A designed minibinder for pantothenate synthetase: side chains at the interface

The target is a protein from Actinomycetes annotated as pantothenate synthetase, the name of an enzyme that makes vitamin B5; the chain used here may be only one domain of it. The binder is a minibinder of 68 residues, with a helix and a small set of strands facing the target. Every structure and every change in binding described below comes from a prediction model's own confidence in the interface, and nothing has been tested in the laboratory.

Target sequence: MKFIVEVAFPLEPFNTYVRKGTAGAKIGEVLGAIKPEVMYFTDNGVGRGALMIVEVDSASQVPHVTEPLMLNFDASVHYRVAMAPEELQSAGLERYAAG
Starting binder sequence: SMSDYIKEKSVYKYDDERYKVVLYFSNGDIFASVAKVSEDASDEEIEAAVEAKVEELVEMAEEAAAAQ

Co-folded model of the target and the binder:
Amino acid sequence: MKFIVEVAFPLEPFNTYVRKGTAGAKIGEVLGAIKPEVMYFTDNGVGRGALMIVEVDSASQVPHVTEPLMLNFDASVHYRVAMAPEELQSAGLERYAAG
Amino acid sequence: SMSDYIKEKSVYKYDDERYKVVLYFSNGDIFASVAKVSEDASDEEIEAAVEAKVEELVEMAEEAAAAQ
Repeated sequence: MKFIVEVAFPLEPFNTYVRKGTAGAKIGEVLGAIKPEVMYFTDNGVGRGALMIVEVDSASQVPHVTEPLMLNFDASVHYRVAMAPEELQSAGLERYAAG
Repeated sequence: SMSDYIKEKSVYKYDDERYKVVLYFSNGDIFASVAKVSEDASDEEIEAAVEAKVEELVEMAEEAAAAQ
């Protein structure tokens, strides 16, 4: 199953990694551990964020997918279920139509 | 308030200074973050830090809901 994961990075420890020149290495470690299908970083003024798509075998694995973000960056994360168009079509939404 | 829609709260100790806080909402959303305390924090101080993080995650959930 797939999740949309929104990430917020607090200023620390991220700023410390930037000042030491190690931020790229830390990001590389996180990407290598999580192996997201897609990931983009963004900056919204006072904070840094990211958006990624991850795949897991079950919902119980969701907290473990983002451990590298929490352990290395003290990150906050928001998870939502993601469906491909084909998965949405196969859900049979027409059975919920009301009259 | 999104606090009324918390289905489950999970707290896990990473180490003496960090606790993982996870909120599962009834709409299926999940929010997680790290509560930080001093290494010699009392049980009361740990509880306060966890509750402060819960409030922060509820605010994030309210912002996410408003953006919908």

The site on the target combines one face of a helix (A59, P63, E67, M70 and L71) with neighbouring strands (F3, E6, A8 and the run from S76 to R80) and the loop residues E12, D74 and A75. It therefore offers greasy patches, acidic groups and a strand edge. In the starting model the binder's third strand lies along that edge, with backbone-to-backbone hydrogen bonds from I30 to target Y79 and from A32 to target V77. Binder Y14, R18, K20 and K36 meet the target's E67, L71 and D74, while M60, on the binder's helix, rests against S76. Each design below carries one swap and is compared with the reference, meaning the best design up to that point.

1. Taken alone, the F31G variant may well bind the target far more tightly than the starting design, and it becomes the reference. Residue 31 is on the binder's third strand, where the phenylalanine lies against target H78. Glycine has no side chain and keeps only slight contact with V77 and H78. Elsewhere, K36 gains a hydrogen bond to the backbone of E12, E56 gains one to S76, and M60 reaches V77. A plausible reading is that removing a bulky ring lets the neighbouring residues settle closer to the target.

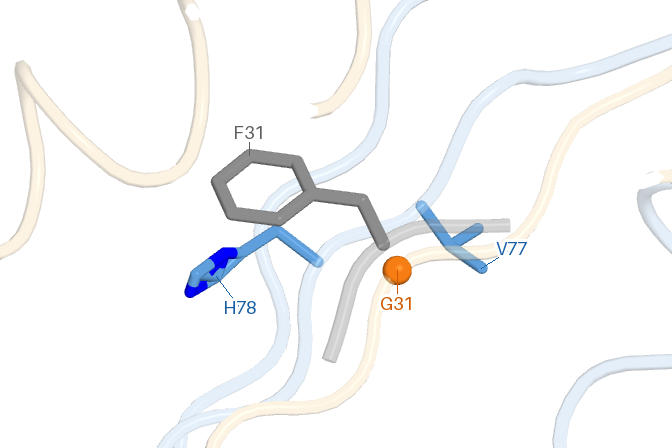
Close-up of F31G, with the old side chain in gray, the new residue in orange and target residues V77 and H78 in blue. Here and below, any dashes link polar atoms that lie close in one sampled model; the discussion ignores those that don't recur across predictions.

2. It is I30L whose consequences for binding are considered next: binding is predicted to improve, and this design becomes the new reference. The isoleucine, on the third strand, sits against target V62 and Y79. The leucine keeps Y79 and the backbone pairing with it, exchanges V62 for P63, and adds a hydrogen bond from its own backbone to H78. Y14 now also meets M70, and A32 meets Y79, although K20 leaves M70. Both side chains are nonpolar and equal in size, so the gain probably reflects how the leucine's different shape fits this greasy patch.

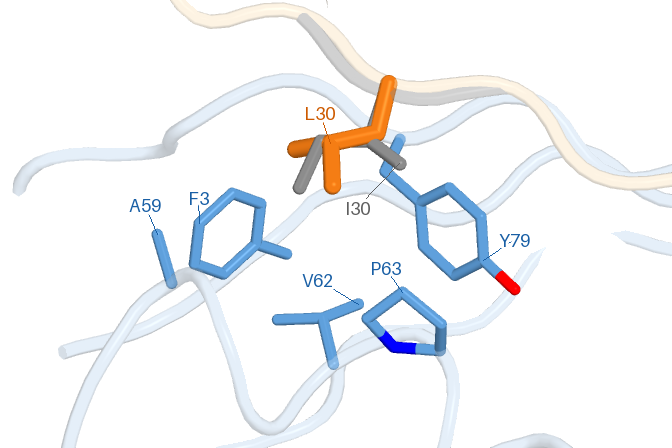
Close-up of I30L, with target residues F3, A59, V62, P63 and Y79.

3. For S3A, the prediction is that binding holds steady versus the reference, which stays as it is. Residue 3 lies in a loop near the start of the binder, and neither the serine nor the alanine has a lasting contact with the target. The swap removes a small polar group, and at a position this remote from the interface it is unsurprising that little seems to change.

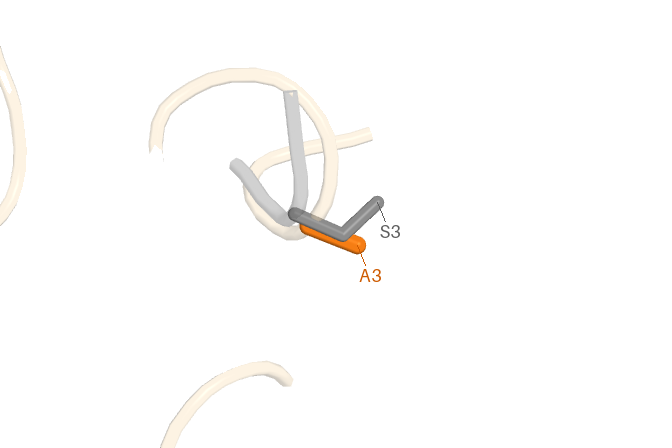
Close-up of S3A, where no target residue is close enough to be drawn.

4. The outcome of D29Q is a large predicted loss of binding to the target, and the reference is kept. In the reference, D29 on the third strand hydrogen-bonds to target H78, lies against both H78 and R80, and forms a salt bridge with R80. Glutamine retains the contacts with H78 but loses both contacts with R80. M60 also leaves V77, while K20 regains M70. The likely reason is charge: glutamine is polar but neutral, so it cannot pair ionically with an arginine.

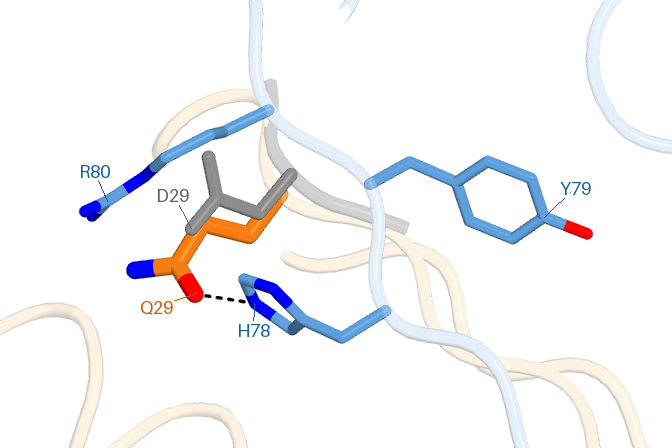
Close-up of D29Q, with target residues H78, Y79 and R80.

5. K20L, compared with the reference, is predicted to reduce affinity for the target greatly, so the reference does not change. K20, on the second strand, forms a salt bridge with target E67. With leucine there, the model no longer places the binder with any confidence, and the new contacts cannot be read. Leucine carries no charge, so the loss of the partner for E67 is a reasonable explanation, though not one that the model shows directly.

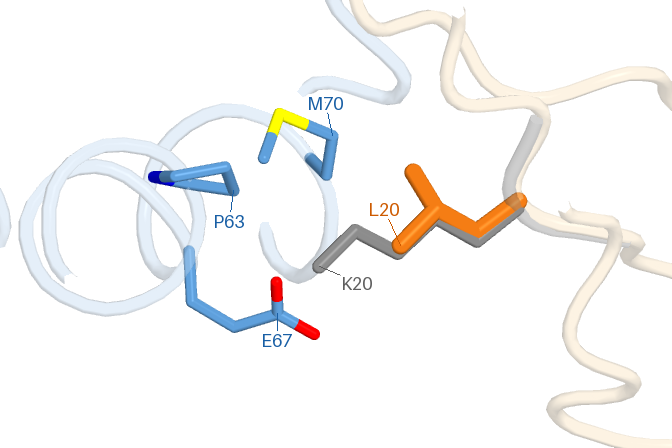
Close-up of K20L, laid onto the earlier design's pose, with target residues P63, E67 and M70.

6. Put simply, A61T is expected to make this binder stick to the target much less tightly, and the reference stands. A61 is on the binder's helix and only grazes target H78 and R80. Threonine makes more of the position, with a hydrogen bond to H78 and closer packing against it. Yet Y14 loses M70 and A32 loses Y79, while K20 picks up M70. The added bulk may disturb the fit of the helix, but the contacts do not fully account for so large a drop.

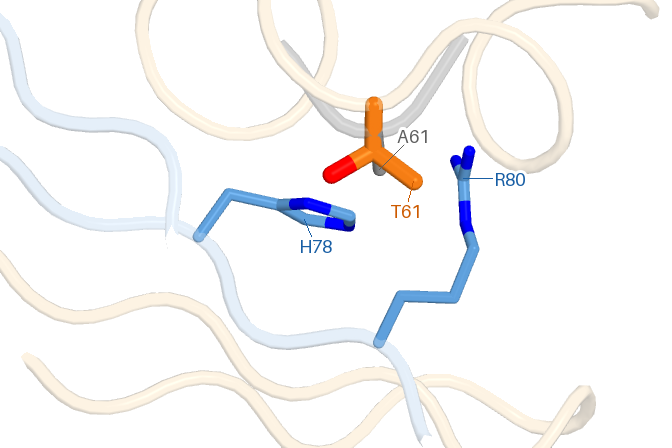
Close-up of A61T, with target residues H78 and R80.

7. Taken alone, the R18F variant may well bind the target far less tightly than the reference, which is retained. R18, on the second strand, holds the target in two ways: a hydrogen bond to the backbone of L71 and a salt bridge with D74. With phenylalanine the predicted placement becomes unreliable, so no replacement contacts can be described. An aromatic ring has no charge to offer D74, which probably contributes to the loss.

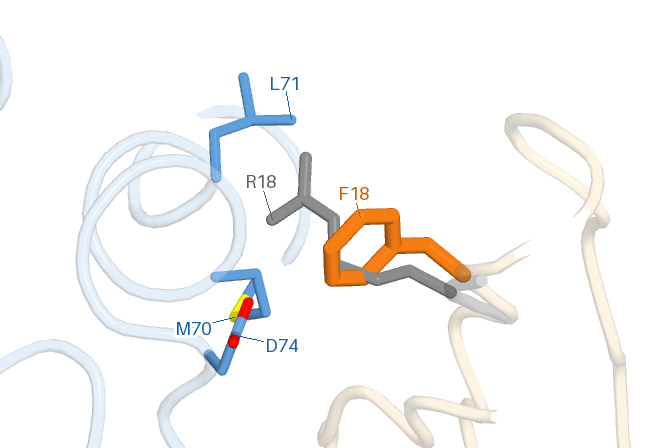
Close-up of R18F, laid onto the earlier design's pose, with target residues M70, L71 and D74.

8. It is K36N whose consequences for binding come next: binding is predicted to worsen, and the reference remains in place. K36, on the third strand, hydrogen-bonds to the backbone of target E12, and both lies against D74 and forms a salt bridge with it. Asparagine keeps only a hydrogen bond to D74. It is shorter than lysine and neutral, which would explain why it loses both the reach to E12 and the ionic pairing.

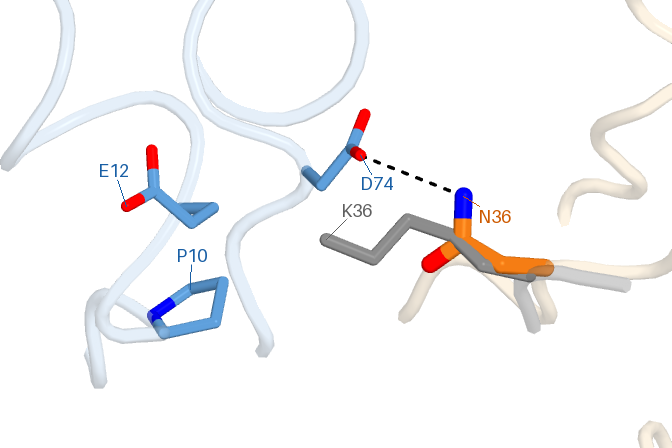
Close-up of K36N, with target residues P10, E12 and D74.

9. For Y14K, the prediction is that binding deteriorates badly versus the reference, which is unchanged. Y14, on the first strand, hydrogen-bonds to target E67 and covers E67, M70 and L71. Lysine gains a salt bridge with E67 but gives up the rest. R18 also loses its contacts with L71 and D74, and A32 loses Y79, despite new contacts from K20 to M70 and from M60 to A8. It seems that charge alone does not replace a broad aromatic surface beside M70 and L71.

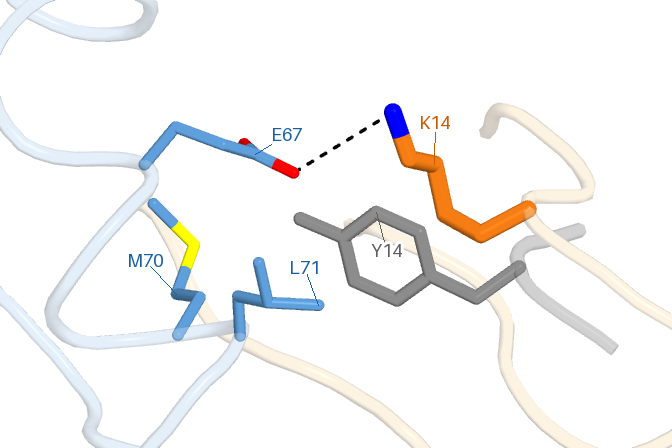
Close-up of Y14K, with target residues E67, M70 and L71.

10. The outcome of G31L is a large predicted loss of binding to the target, so the reference is kept. G31 makes only light contact with target V77, H78 and Y79. Once leucine takes its place, the model cannot settle on a dependable arrangement of the two proteins. Size is the likeliest cause, since leucine brings back bulk at a point where the reference has no side chain at all.

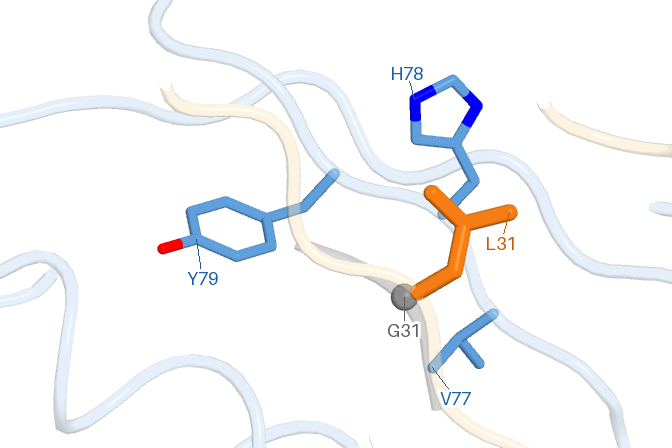
Close-up of G31L, with target residues V77, H78 and Y79.

11. L30P, compared with the reference, is predicted to reduce affinity for the target sharply, and the reference stays. L30 lies against target P63 and Y79, and its backbone bonds to both H78 and Y79. Proline keeps Y79 but loses P63 and the backbone bond to H78. Y14 no longer lies against E67, D29 loses its hydrogen bond to H78, and A32 loses Y79. New contacts from K20 to M70 and from M60 to E6 and A8 do not compensate. The smaller side chain probably fills the greasy patch less well.

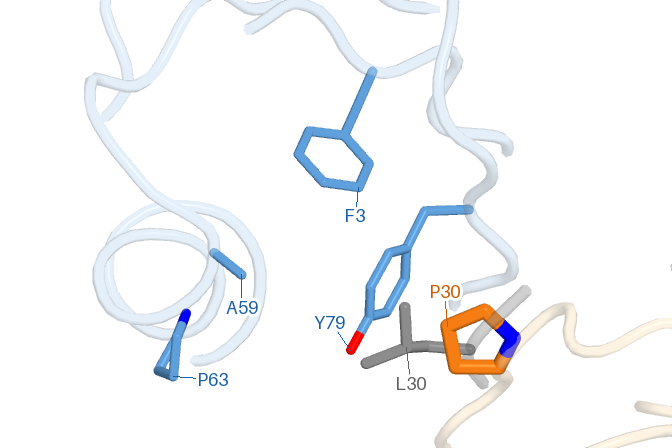
Close-up of L30P, with target residues F3, A59, P63 and Y79.

12. Put simply, L57A is expected to make this binder stick to the target much less tightly, and the reference holds its place. L57, on the binder's helix, has only marginal contact with target S76 and V77, and alanine has none. Y14 also loses M70 and A32 loses Y79, while K20 gains M70 and M60 gains A8. Alanine is much smaller than leucine, so lost nonpolar bulk is a fair inference, although the direct contacts are too slight to explain the whole effect.

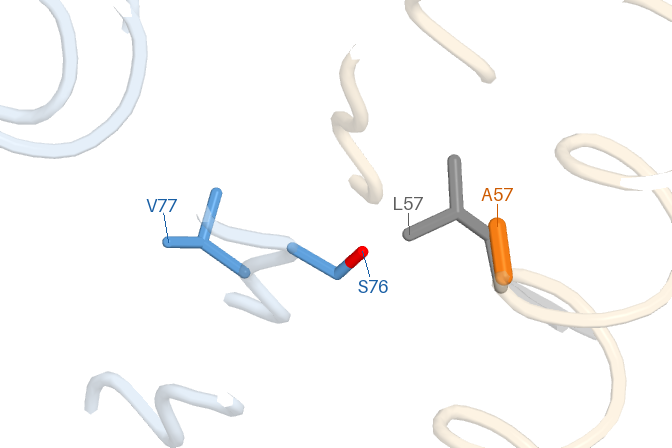
Close-up of L57A, with target residues S76 and V77.

13. Taken alone, the V34F variant may well bind the target far less tightly than the reference, which is not replaced. V34, on the third strand, sits against target M70 and D74. Phenylalanine keeps M70 but trades D74 for L71. Y14 loses M70, and R18 loses both its hydrogen bond to the backbone of L71 and its salt bridge with D74; M60 gains V7 and A8. The larger ring probably crowds the space that R18 uses.

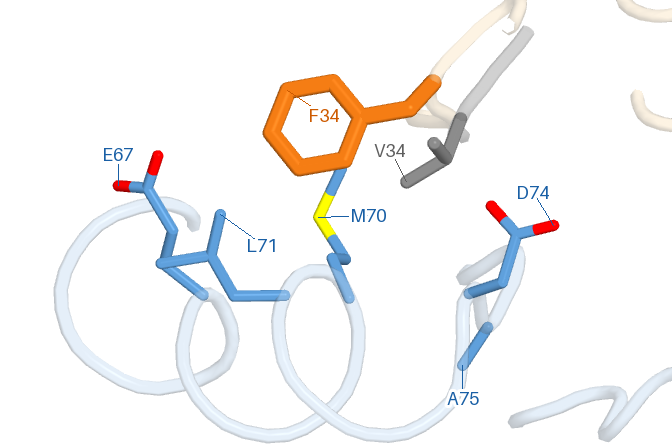
Close-up of V34F, with target residues E67, M70, L71, D74 and A75.

14. It is S10E whose consequences for binding are reported here: binding is predicted to improve, and this design becomes the reference. Residue 10 is on the first strand, and neither the serine nor the glutamate has a steady contact with the target. The swap adds a negative charge away from the interface, and no other contact is seen to change. The contacts therefore leave the gain unexplained.

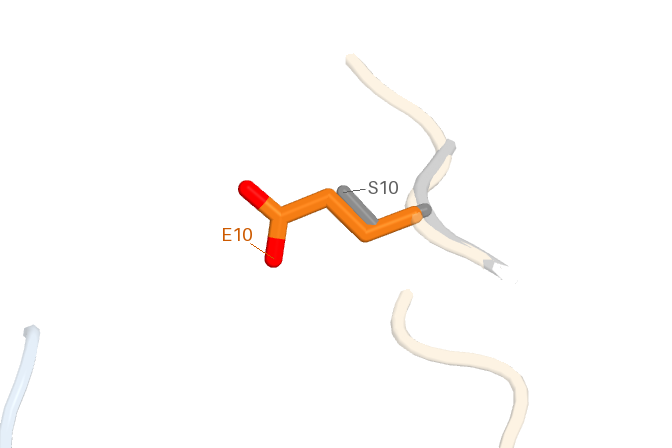
Close-up of S10E, where no target residue is close enough to be drawn.

15. For V34P, the prediction is that binding deteriorates versus the reference, which is kept. Proline stays against target M70 and D74, just as V34 does. The differences appear beside it: K20 no longer lies against E67, and K36 loses its hydrogen bond to the backbone of E12 and its packing against D74. Proline's rigid ring may disturb the strand that carries K36, even though its own contacts survive.

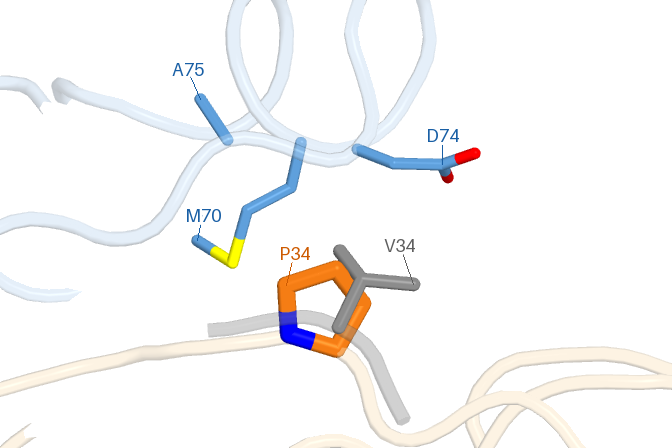
Close-up of V34P, with target residues M70, D74 and A75.

16. The outcome of L57V is a predicted loss of binding to the target, and the reference remains. The light touch of L57 on target S76 and V77 disappears with valine. The backbone hydrogen bond from L30 to H78 is lost as well, while M60 gains E6. Valine is nonpolar like leucine but smaller, which suggests that size matters here as well as greasiness.

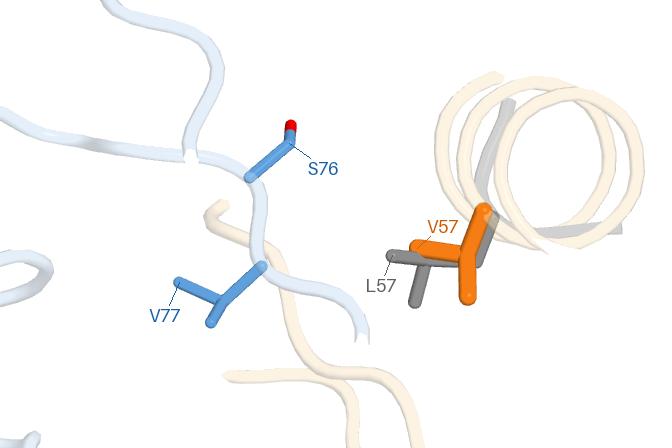
Close-up of L57V, with target residues S76 and V77.

17. Y14P, compared with the reference, is predicted to reduce affinity for the target greatly, so the reference is unaltered. All that Y14 provides, the hydrogen bond to target E67 and the cover over E67, M70 and L71, vanishes, and proline makes no steady contact. K36 also loses its hydrogen bond to the backbone of E12, while M60 gains A8. Proline has neither an aromatic ring nor a polar group in its side chain, so it plausibly cannot do either of the tyrosine's jobs.

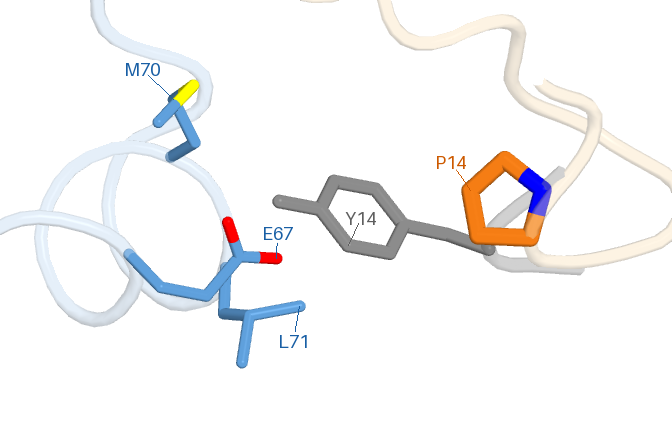
Close-up of Y14P, with target residues E67, M70 and L71.

18. Put simply, A32V is expected to make this binder stick to the target much less tightly, and the reference is retained. A32, on the third strand, lies against target M70 and Y79 and pairs backbone to backbone with V77. Valine keeps M70 and the pairing but loses Y79. K20 leaves E67, and L30 loses both P63 and its backbone bond to H78, with only a contact from M60 to A8 gained. The extra bulk probably pushes at a closely fitted part of the strand.

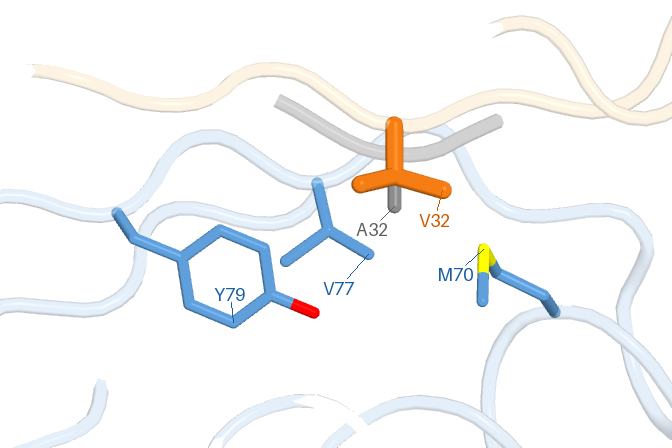
Close-up of A32V, with target residues M70, V77 and Y79.

The best design overall is thus the starting binder with F31G/I30L/S10E, and it is predicted to bind far better than the start.

Final binder sequence: SMSDYIKEKEVYKYDDERYKVVLYFSNGDLGASVAKVSEDASDEEIEAAVEAKVEELVEMAEEAAAAQ

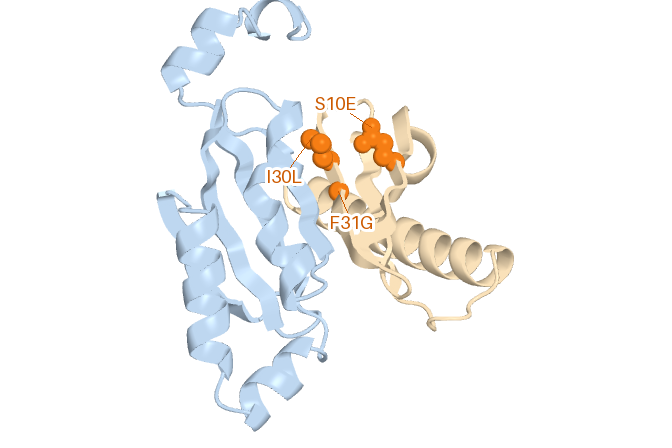
The whole final complex, with the target in pale blue, the binder in pale orange and the side chains that differ from the start shown as orange spheres.

What this target wants from a binder, as far as the predictions go, is a third strand that fits closely along its S76 to R80 edge. Leucine is favored at position 30, against P63 and Y79, over both isoleucine and proline. Position 31 favors glycine over phenylalanine or leucine, and position 32 favors alanine over valine. At position 34 valine does better than phenylalanine or proline, so moderate size without rigidity seems to suit it.

Around this strand, the target's charges call for partners. The predictions favor lysine at 20 facing E67, arginine at 18 facing D74 and the L71 backbone, and lysine at 36 facing D74 and the E12 backbone. Aspartate at 29 is favored over glutamine; it holds H78 and lies near R80, though its salt bridge with R80 is absent from the final model. Tyrosine at 14 is worth keeping because it combines a polar contact to E67 with aromatic cover over M70 and L71, and neither lysine nor proline replaces it.

On the helix, leucine at 57 and alanine at 61 are favored, although their contacts only partly show why. M60, and E56 with its hydrogen bond to S76, support the final model but are never varied, so their importance remains open. Away from the interface, position 3 appears indifferent, and the benefit of glutamate at 10 has no visible cause.

The predictions advise against neutralizing the charged positions, adding bulk at 31, 32 or 61, and placing proline at 14, 30 or 34. They also caution against judging a swap by its new contacts alone, since several designs gain contacts and are still predicted to bind less well.